# Mutating a minibinder against a DUF2470 domain

A lone arginine stood out among the acidic and hydrophobic residues of the binding site on the target, a DUF2470 domain-containing protein from an Acidobacteriota bacterium. All structures and binding effects described here were predicted by computer, and none was measured.

Target sequence: MTDFEDRIRRMAREAMVELGRDGVEIADVVEPPGADYCVISFTDENVRPIEIPKPLGAGESQELDEIRRALQYRFGT

Starting 78-residue minibinder: SLSKYYILVVPQKDGTYVIWLFDRRTREFIALAELPGKVDVPEELLTGEDEKGNTISRKFKTREEAEKVAEIVKKALQ

Co-folded model of the target and the binder:
């Protein structure tokens, strides 16, 4: 797991807790070669994986906001 | 150098593995159970049954077996 993938996993987990979805566990974060996106998969086969744009923020706070928006679109009420 | 599909071998909470395909053009995820009739791979490699007899995507007991099937599917989609 790369530093990038590890950072995205940490931020995505934080975002899922904030969304009240901490029961939905992340399996992997993958950065396909040459992609401008990453893929988050889950340990529940009933939860379809999600593609999100790579965060372009200048720091962790801004990157977390980008990830929150992507996950809120999928998992928000 | 990259195929149209990216294939994910995803560990499950119960210690099994499932396969998801990611269509890199449409950015859509496709379950193995959606492939019969659409790819030149025997259906028995792709599907299983739930307790009610419904066709579902195959679950694999080991990552190695899942990766072998993933490679077969990848080659068939090339």
């Amino acid at each position: 797991m790369t530093d990038f993938e590890d950072r995205i996993r940490r931020m995505a987990r934080e975002a899922m807790v904030e969304l009240g979805r901490d029961g939905v566990e992340i399996a992997d974060v993958v950065e396909p070669p040459g992609a401008d996106y990453c893929v988050i998969s889950f340990t529940d086969e009933n939860v379809r994986p999600i593609e999100i744009p790579k965060p372009l923020g200048a720091g962790e706070s801004q990157e977390l906001d980008e990830i929150r928006r992507a996950l809120q679109y999928r998992f928000g009420t | 150098s990259l195929s149209k599909y990216y294939i994910l071998v995803v560990p499950q909470k119960d210690g099994t593995y499932v396969i998801w395909l990611f269509d890199r053009r449409t950015r859509e995820f496709i379950a193995l159970a959606e492939l019969p009739g659409k790819v030149d791979v025997p259906e028995e490699l792709l599907t299983g049954e739930d307790e009610k007899g419904n066709t579902i995507s195959r679950k694999f007991k080991t990552r190695e077996e899942a990766e072998k099937v993933a490679e077969i599917v990848k080659k068939a989609l090339q």

Each variant carried one mutation in the binder and was compared with the reference, the best design up to that point.

## The first strand and the N-terminus

L8F enlarged a first-strand leucine that rested on the target's Val39. The variant came out far behind in the prediction. Phe8 reached target Val30 as well, but binder Tyr6 lost that valine and binder Phe29 stopped packing against target Arg48. The rings at positions 6 and 8 may have competed for space.

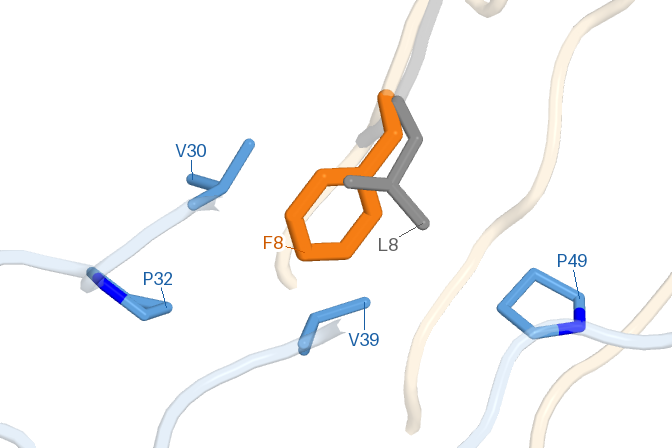
L8F, with the old side chain in gray, the new one in orange, and target Val30, Pro32, Val39 and Pro49 in blue. In every panel, a dashed line is a polar contact in that particular model; only those that persist from model to model count as bonds in the text.

L2F changed a loop residue that grazed target Pro33. Predicted binding hardly moved, and leucine stayed. The phenylalanine found no lasting contact, probably because it lay too far out on the rim.

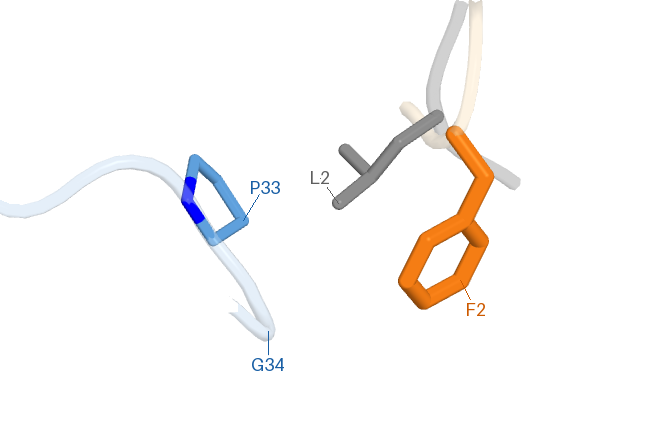
L2F near target Pro33 and Gly34.

## Facing the target's arginine loop

W20Q put glutamine in place of the second-strand tryptophan that lay against target Arg48 and Pro49. This variant was predicted to bind far more weakly, and it could not be placed on the target with confidence. A small amide probably could not replace the broad ring face that arginine and proline often stack against.

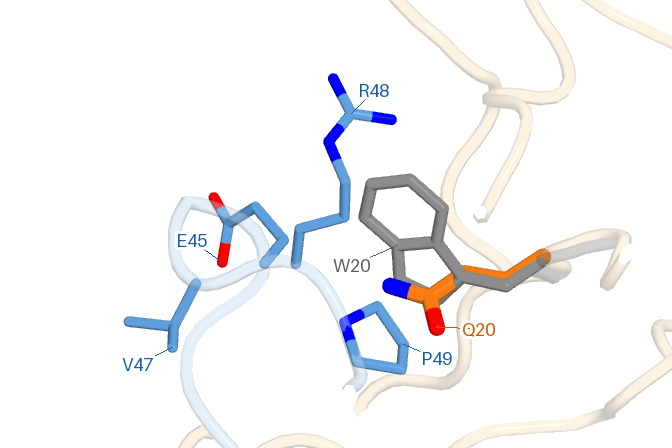
W20Q laid onto the reference pose, with target Glu45, Val47, Arg48 and Pro49.

W20M offered the same two target residues a methionine. It fell far behind in the prediction, again without a reliable binding arrangement. Hydrophobicity alone was apparently not enough, and Trp20 was kept.

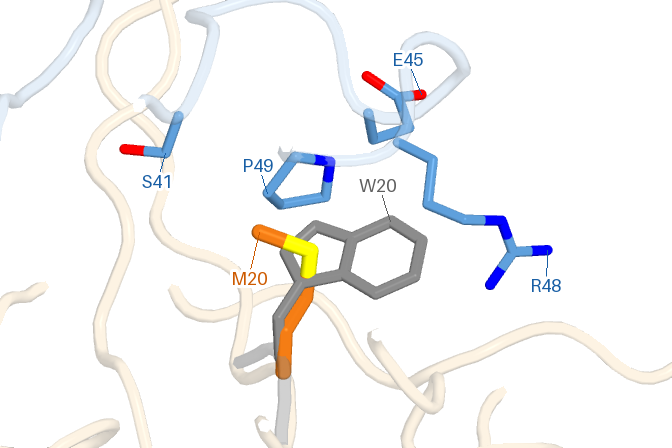
W20M laid onto the reference pose, with target Ser41, Glu45, Arg48 and Pro49.

I30L shifted the branch point of a third-strand side chain that brushed target Arg48. The prediction was essentially level, so the reference stood. Leucine touched the arginine just as lightly, suggesting that the branching mattered little.

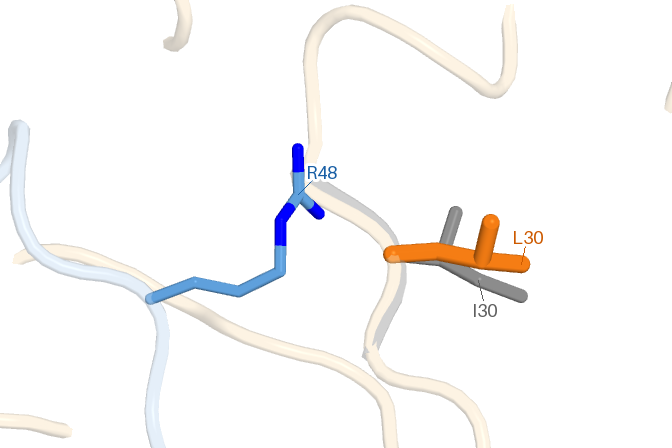
I30L beside target Arg48.

Q12L replaced a first-strand glutamine that packed against target Thr43 and Glu45 and hydrogen-bonded to the latter's backbone. The variant was predicted to bind more tightly and became the reference. Leu12 kept both packing contacts without the hydrogen bond, so covering the carbon atoms of these polar residues seemed to be worth more.

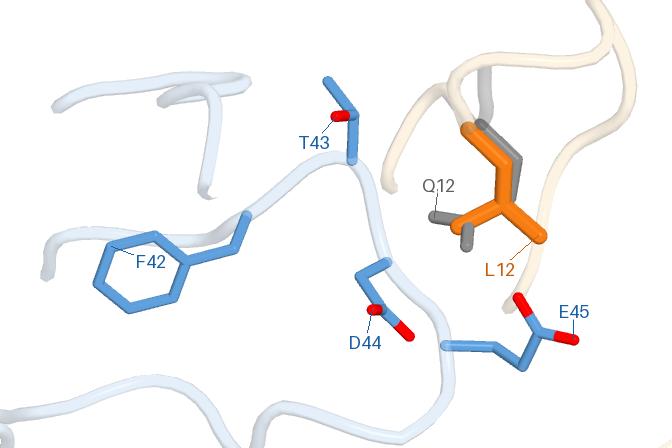
Q12L against target Phe42, Thr43, Asp44 and Glu45.

F29Y added a hydroxyl to the third-strand ring nestled among target Val39, Arg48, Pro49, Ile50 and Glu51. Predicted binding was far worse. Tyr29 no longer packed against Arg48 or Glu51, and binder Phe22 and Arg27 also lost Glu51. Making room for the hydroxyl probably disturbed the whole cluster.

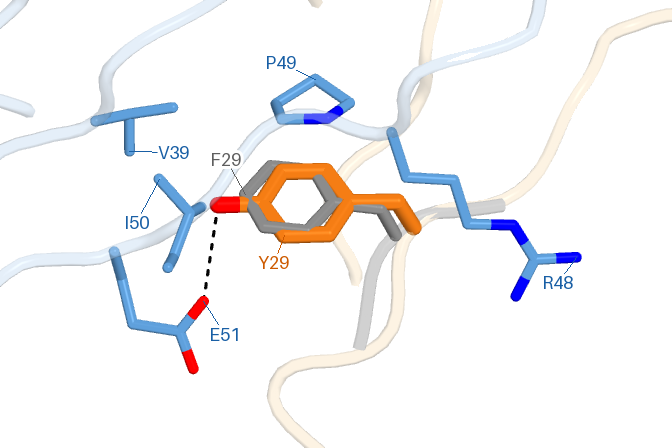
F29Y among target Val39, Arg48, Pro49, Ile50 and Glu51.

K59G removed a loop lysine that lay along target Glu45 and formed a salt bridge with it. The prediction put this variant far behind, with no dependable placement on the target. Loss of the charge pair, a looser loop, or both could have been responsible.

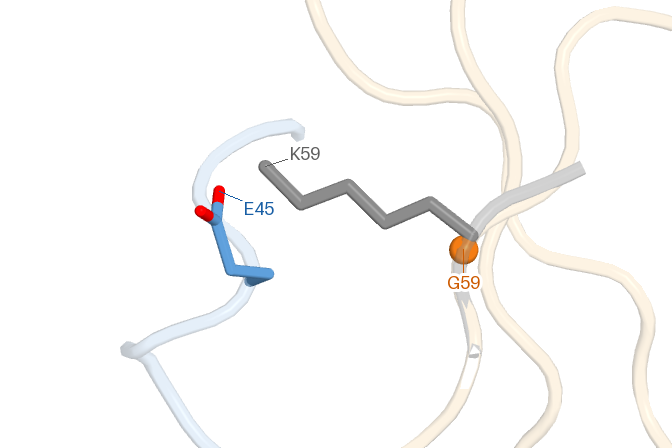
K59G laid onto the reference pose, with target Glu45.

L12N exchanged the leucine covering target Thr43 and Glu45 for asparagine. Much weaker binding was predicted, and Leu12 remained. Asn12 only skimmed target residues 43 to 45. Binder Val18 replaced Lys59 in packing against Glu45, and binder Arg24 lost its hydrogen bond to target Pro33. Asparagine seemed to lack both glutamine's reach and leucine's nonpolar surface.

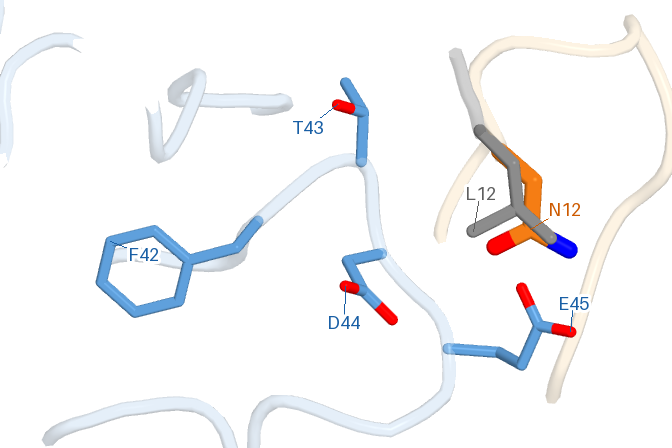
L12N near target Phe42, Thr43, Asp44 and Glu45.

## Across the target's strands and their edges

R24L altered a loop arginine that hydrogen-bonded to the backbone of target Pro33. The variant was predicted to bind about as well and was not adopted. Leu24 merely brushed target Tyr37, so the hydrogen bond had probably contributed little.

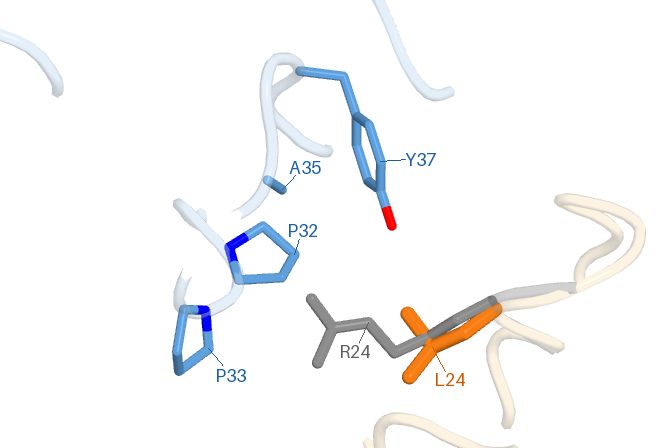
R24L near target Pro32, Pro33, Ala35 and Tyr37.

F29R swapped the ring contacting target Val39 and residues 48 to 51 for a charged, flexible chain. It came out far behind in the prediction, and no confident complex emerged. Arginine likely fitted the nonpolar surface poorly and may have been repelled by target Arg48.

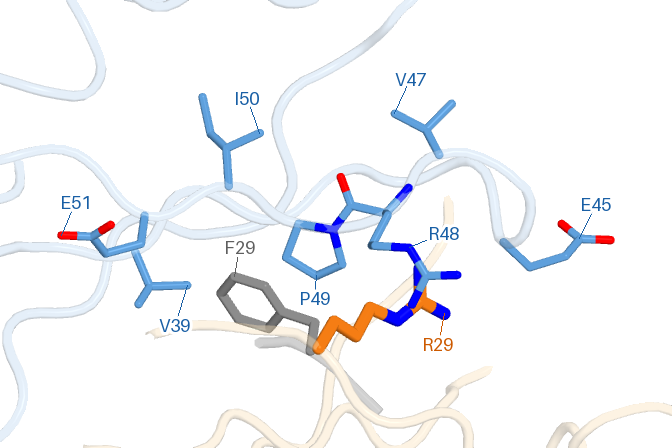
F29R laid onto the reference pose, with target Val39, Glu45 and Val47 through Glu51.

Y6E put glutamate in place of the first-strand tyrosine, which in this reference touched target Val30, Pro32 and Pro33. The variant came out ahead in the prediction and became the reference, with Leu12 carried along. Glu6 touched only Pro32, while binder Arg24 lost its bond to Pro33 and binder Arg27 left target Tyr37. These losses did not explain the gain.

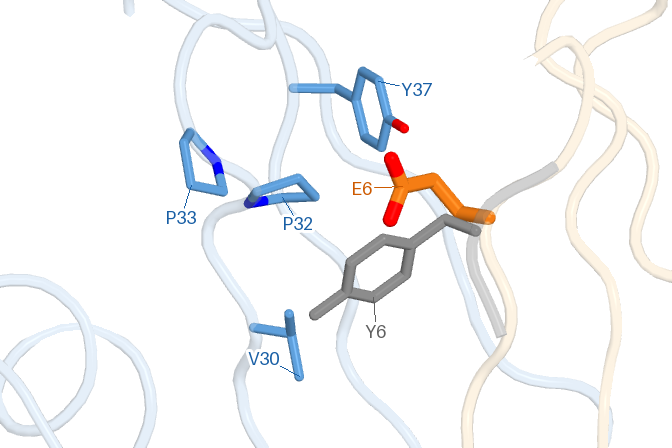
Y6E beside target Val30, Pro32, Pro33 and Tyr37.

L8F again replaced the leucine on target Val39, now in a binder carrying Glu6 and Leu12. It was predicted to bind better and was carried forward. Phe8 spread across target Val30, Pro32 and Val39. Removing binder Tyr6 had plausibly freed room for the ring, although position 12 had also changed since the earlier attempt. The same mutation thus had opposite predicted effects in different backgrounds.

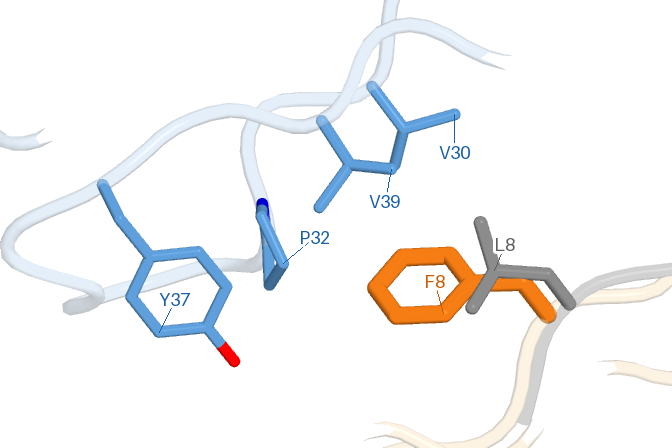
L8F with target Val30, Pro32, Tyr37 and Val39.

E6I turned the glutamate resting on target Pro32 into a branched hydrophobic residue. The variant was predicted to bind more weakly, so Glu6 stayed. Ile6 touched the same proline, and the contacts offered no explanation. Glutamate's flexibility or its ease in water may have suited this spot.

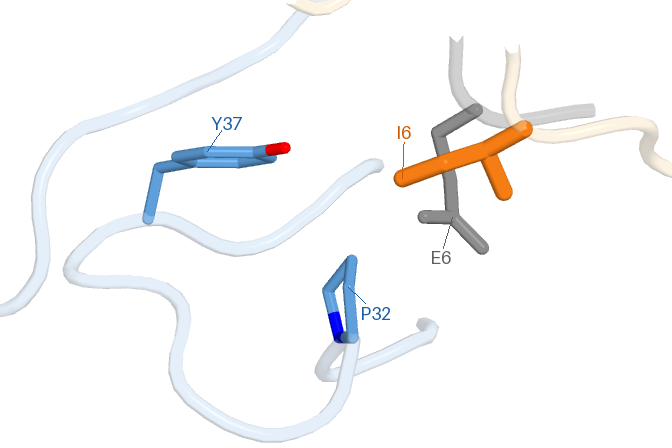
E6I near target Pro32 and Tyr37.

R27H replaced a third-strand arginine that formed salt bridges with target Asp36 and Glu51. The prediction showed little difference, and arginine was retained. His27 packed against Glu51 and hydrogen-bonded to it, which perhaps made up for the lost charge pairs.

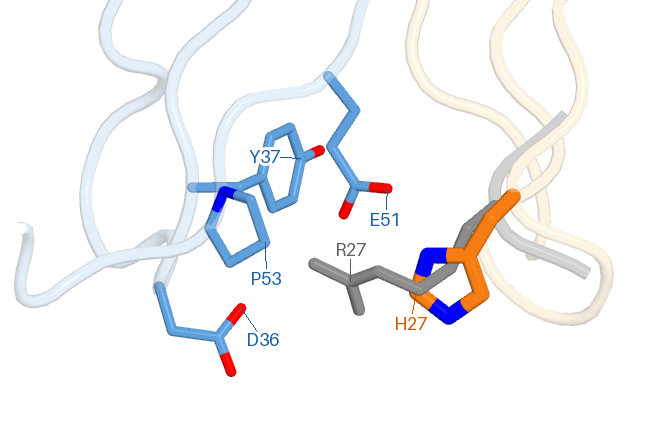
R27H among target Asp36, Tyr37, Glu51 and Pro53.

F29Y was repeated with binder Glu6 and Phe8 in place, while Phe29 still touched target Val39 and residues 48 to 51. It was predicted to bind far worse. Tyr29 hydrogen-bonded to Glu51 and, through its own backbone, to Arg48, but packed against neither. The polar bonds apparently could not repay the loss of close fit.

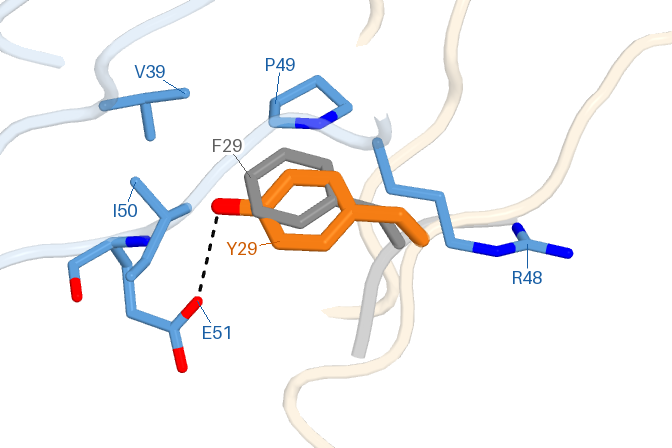
F29Y with target Val39, Arg48, Pro49, Ile50 and Glu51.

R63H changed a helix arginine in faint contact with target Asp28. Predicted binding stayed about the same, leaving the reference in place. His63 made no steady contact, which suggested that this position was peripheral.

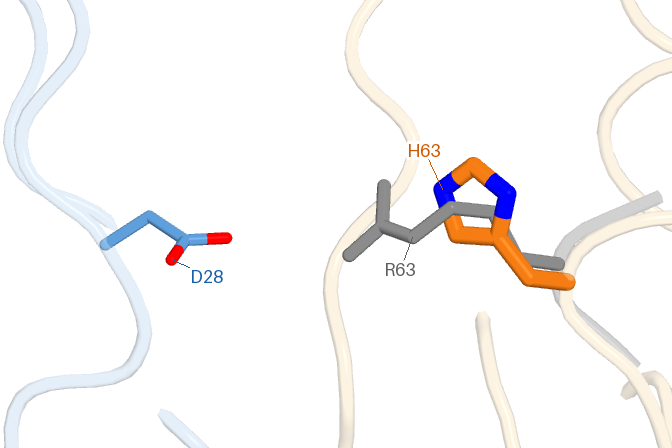
R63H near target Asp28.

## The interface as a whole

The best design combined Y6E, L8F and Q12L, and it was predicted to bind far better than the starting minibinder.

Final sequence: SLSKYEIFVVPLKDGTYVIWLFDRRTREFIALAELPGKVDVPEELLTGEDEKGNTISRKFKTREEAEKVAEIVKKALQ

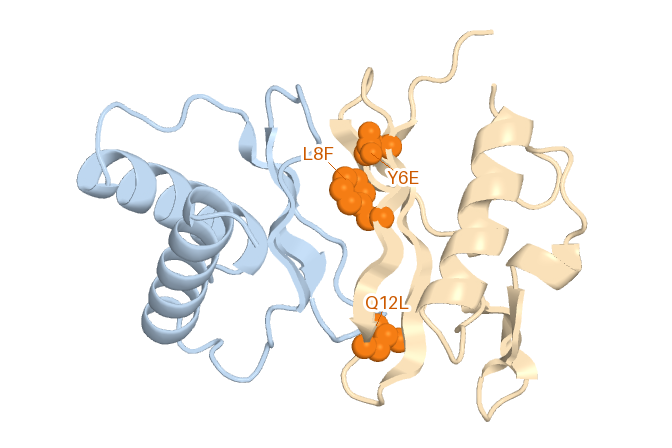
The final complex, with the target in pale blue, the binder in pale orange and the side chains that differ from the start as orange spheres.

The predictions favored aromatic rings at the center of the binder's interface: Trp20 against target Arg48 and Pro49, and Phe29 between target Val39 and residues 48 to 51. They also favored a nonpolar Leu12 over target Thr43 and Glu45, with the binder's positively charged Lys59 pairing with that glutamate. Over target Val30, Pro32 and Val39, they preferred Phe8 in a binder carrying Glu6 and Leu12.

The choices to avoid in the binder were glutamine or methionine at position 20, tyrosine or arginine at 29, asparagine at 12, glycine at 59, and tyrosine or isoleucine at 6 alongside Phe8. Positions 2, 24, 27, 30 and 63 each tolerated the one mutation tried. Despite the site's many acidic residues, well-fitted nonpolar packing generally seemed to count for more in predicted binding than extra hydrogen bonds.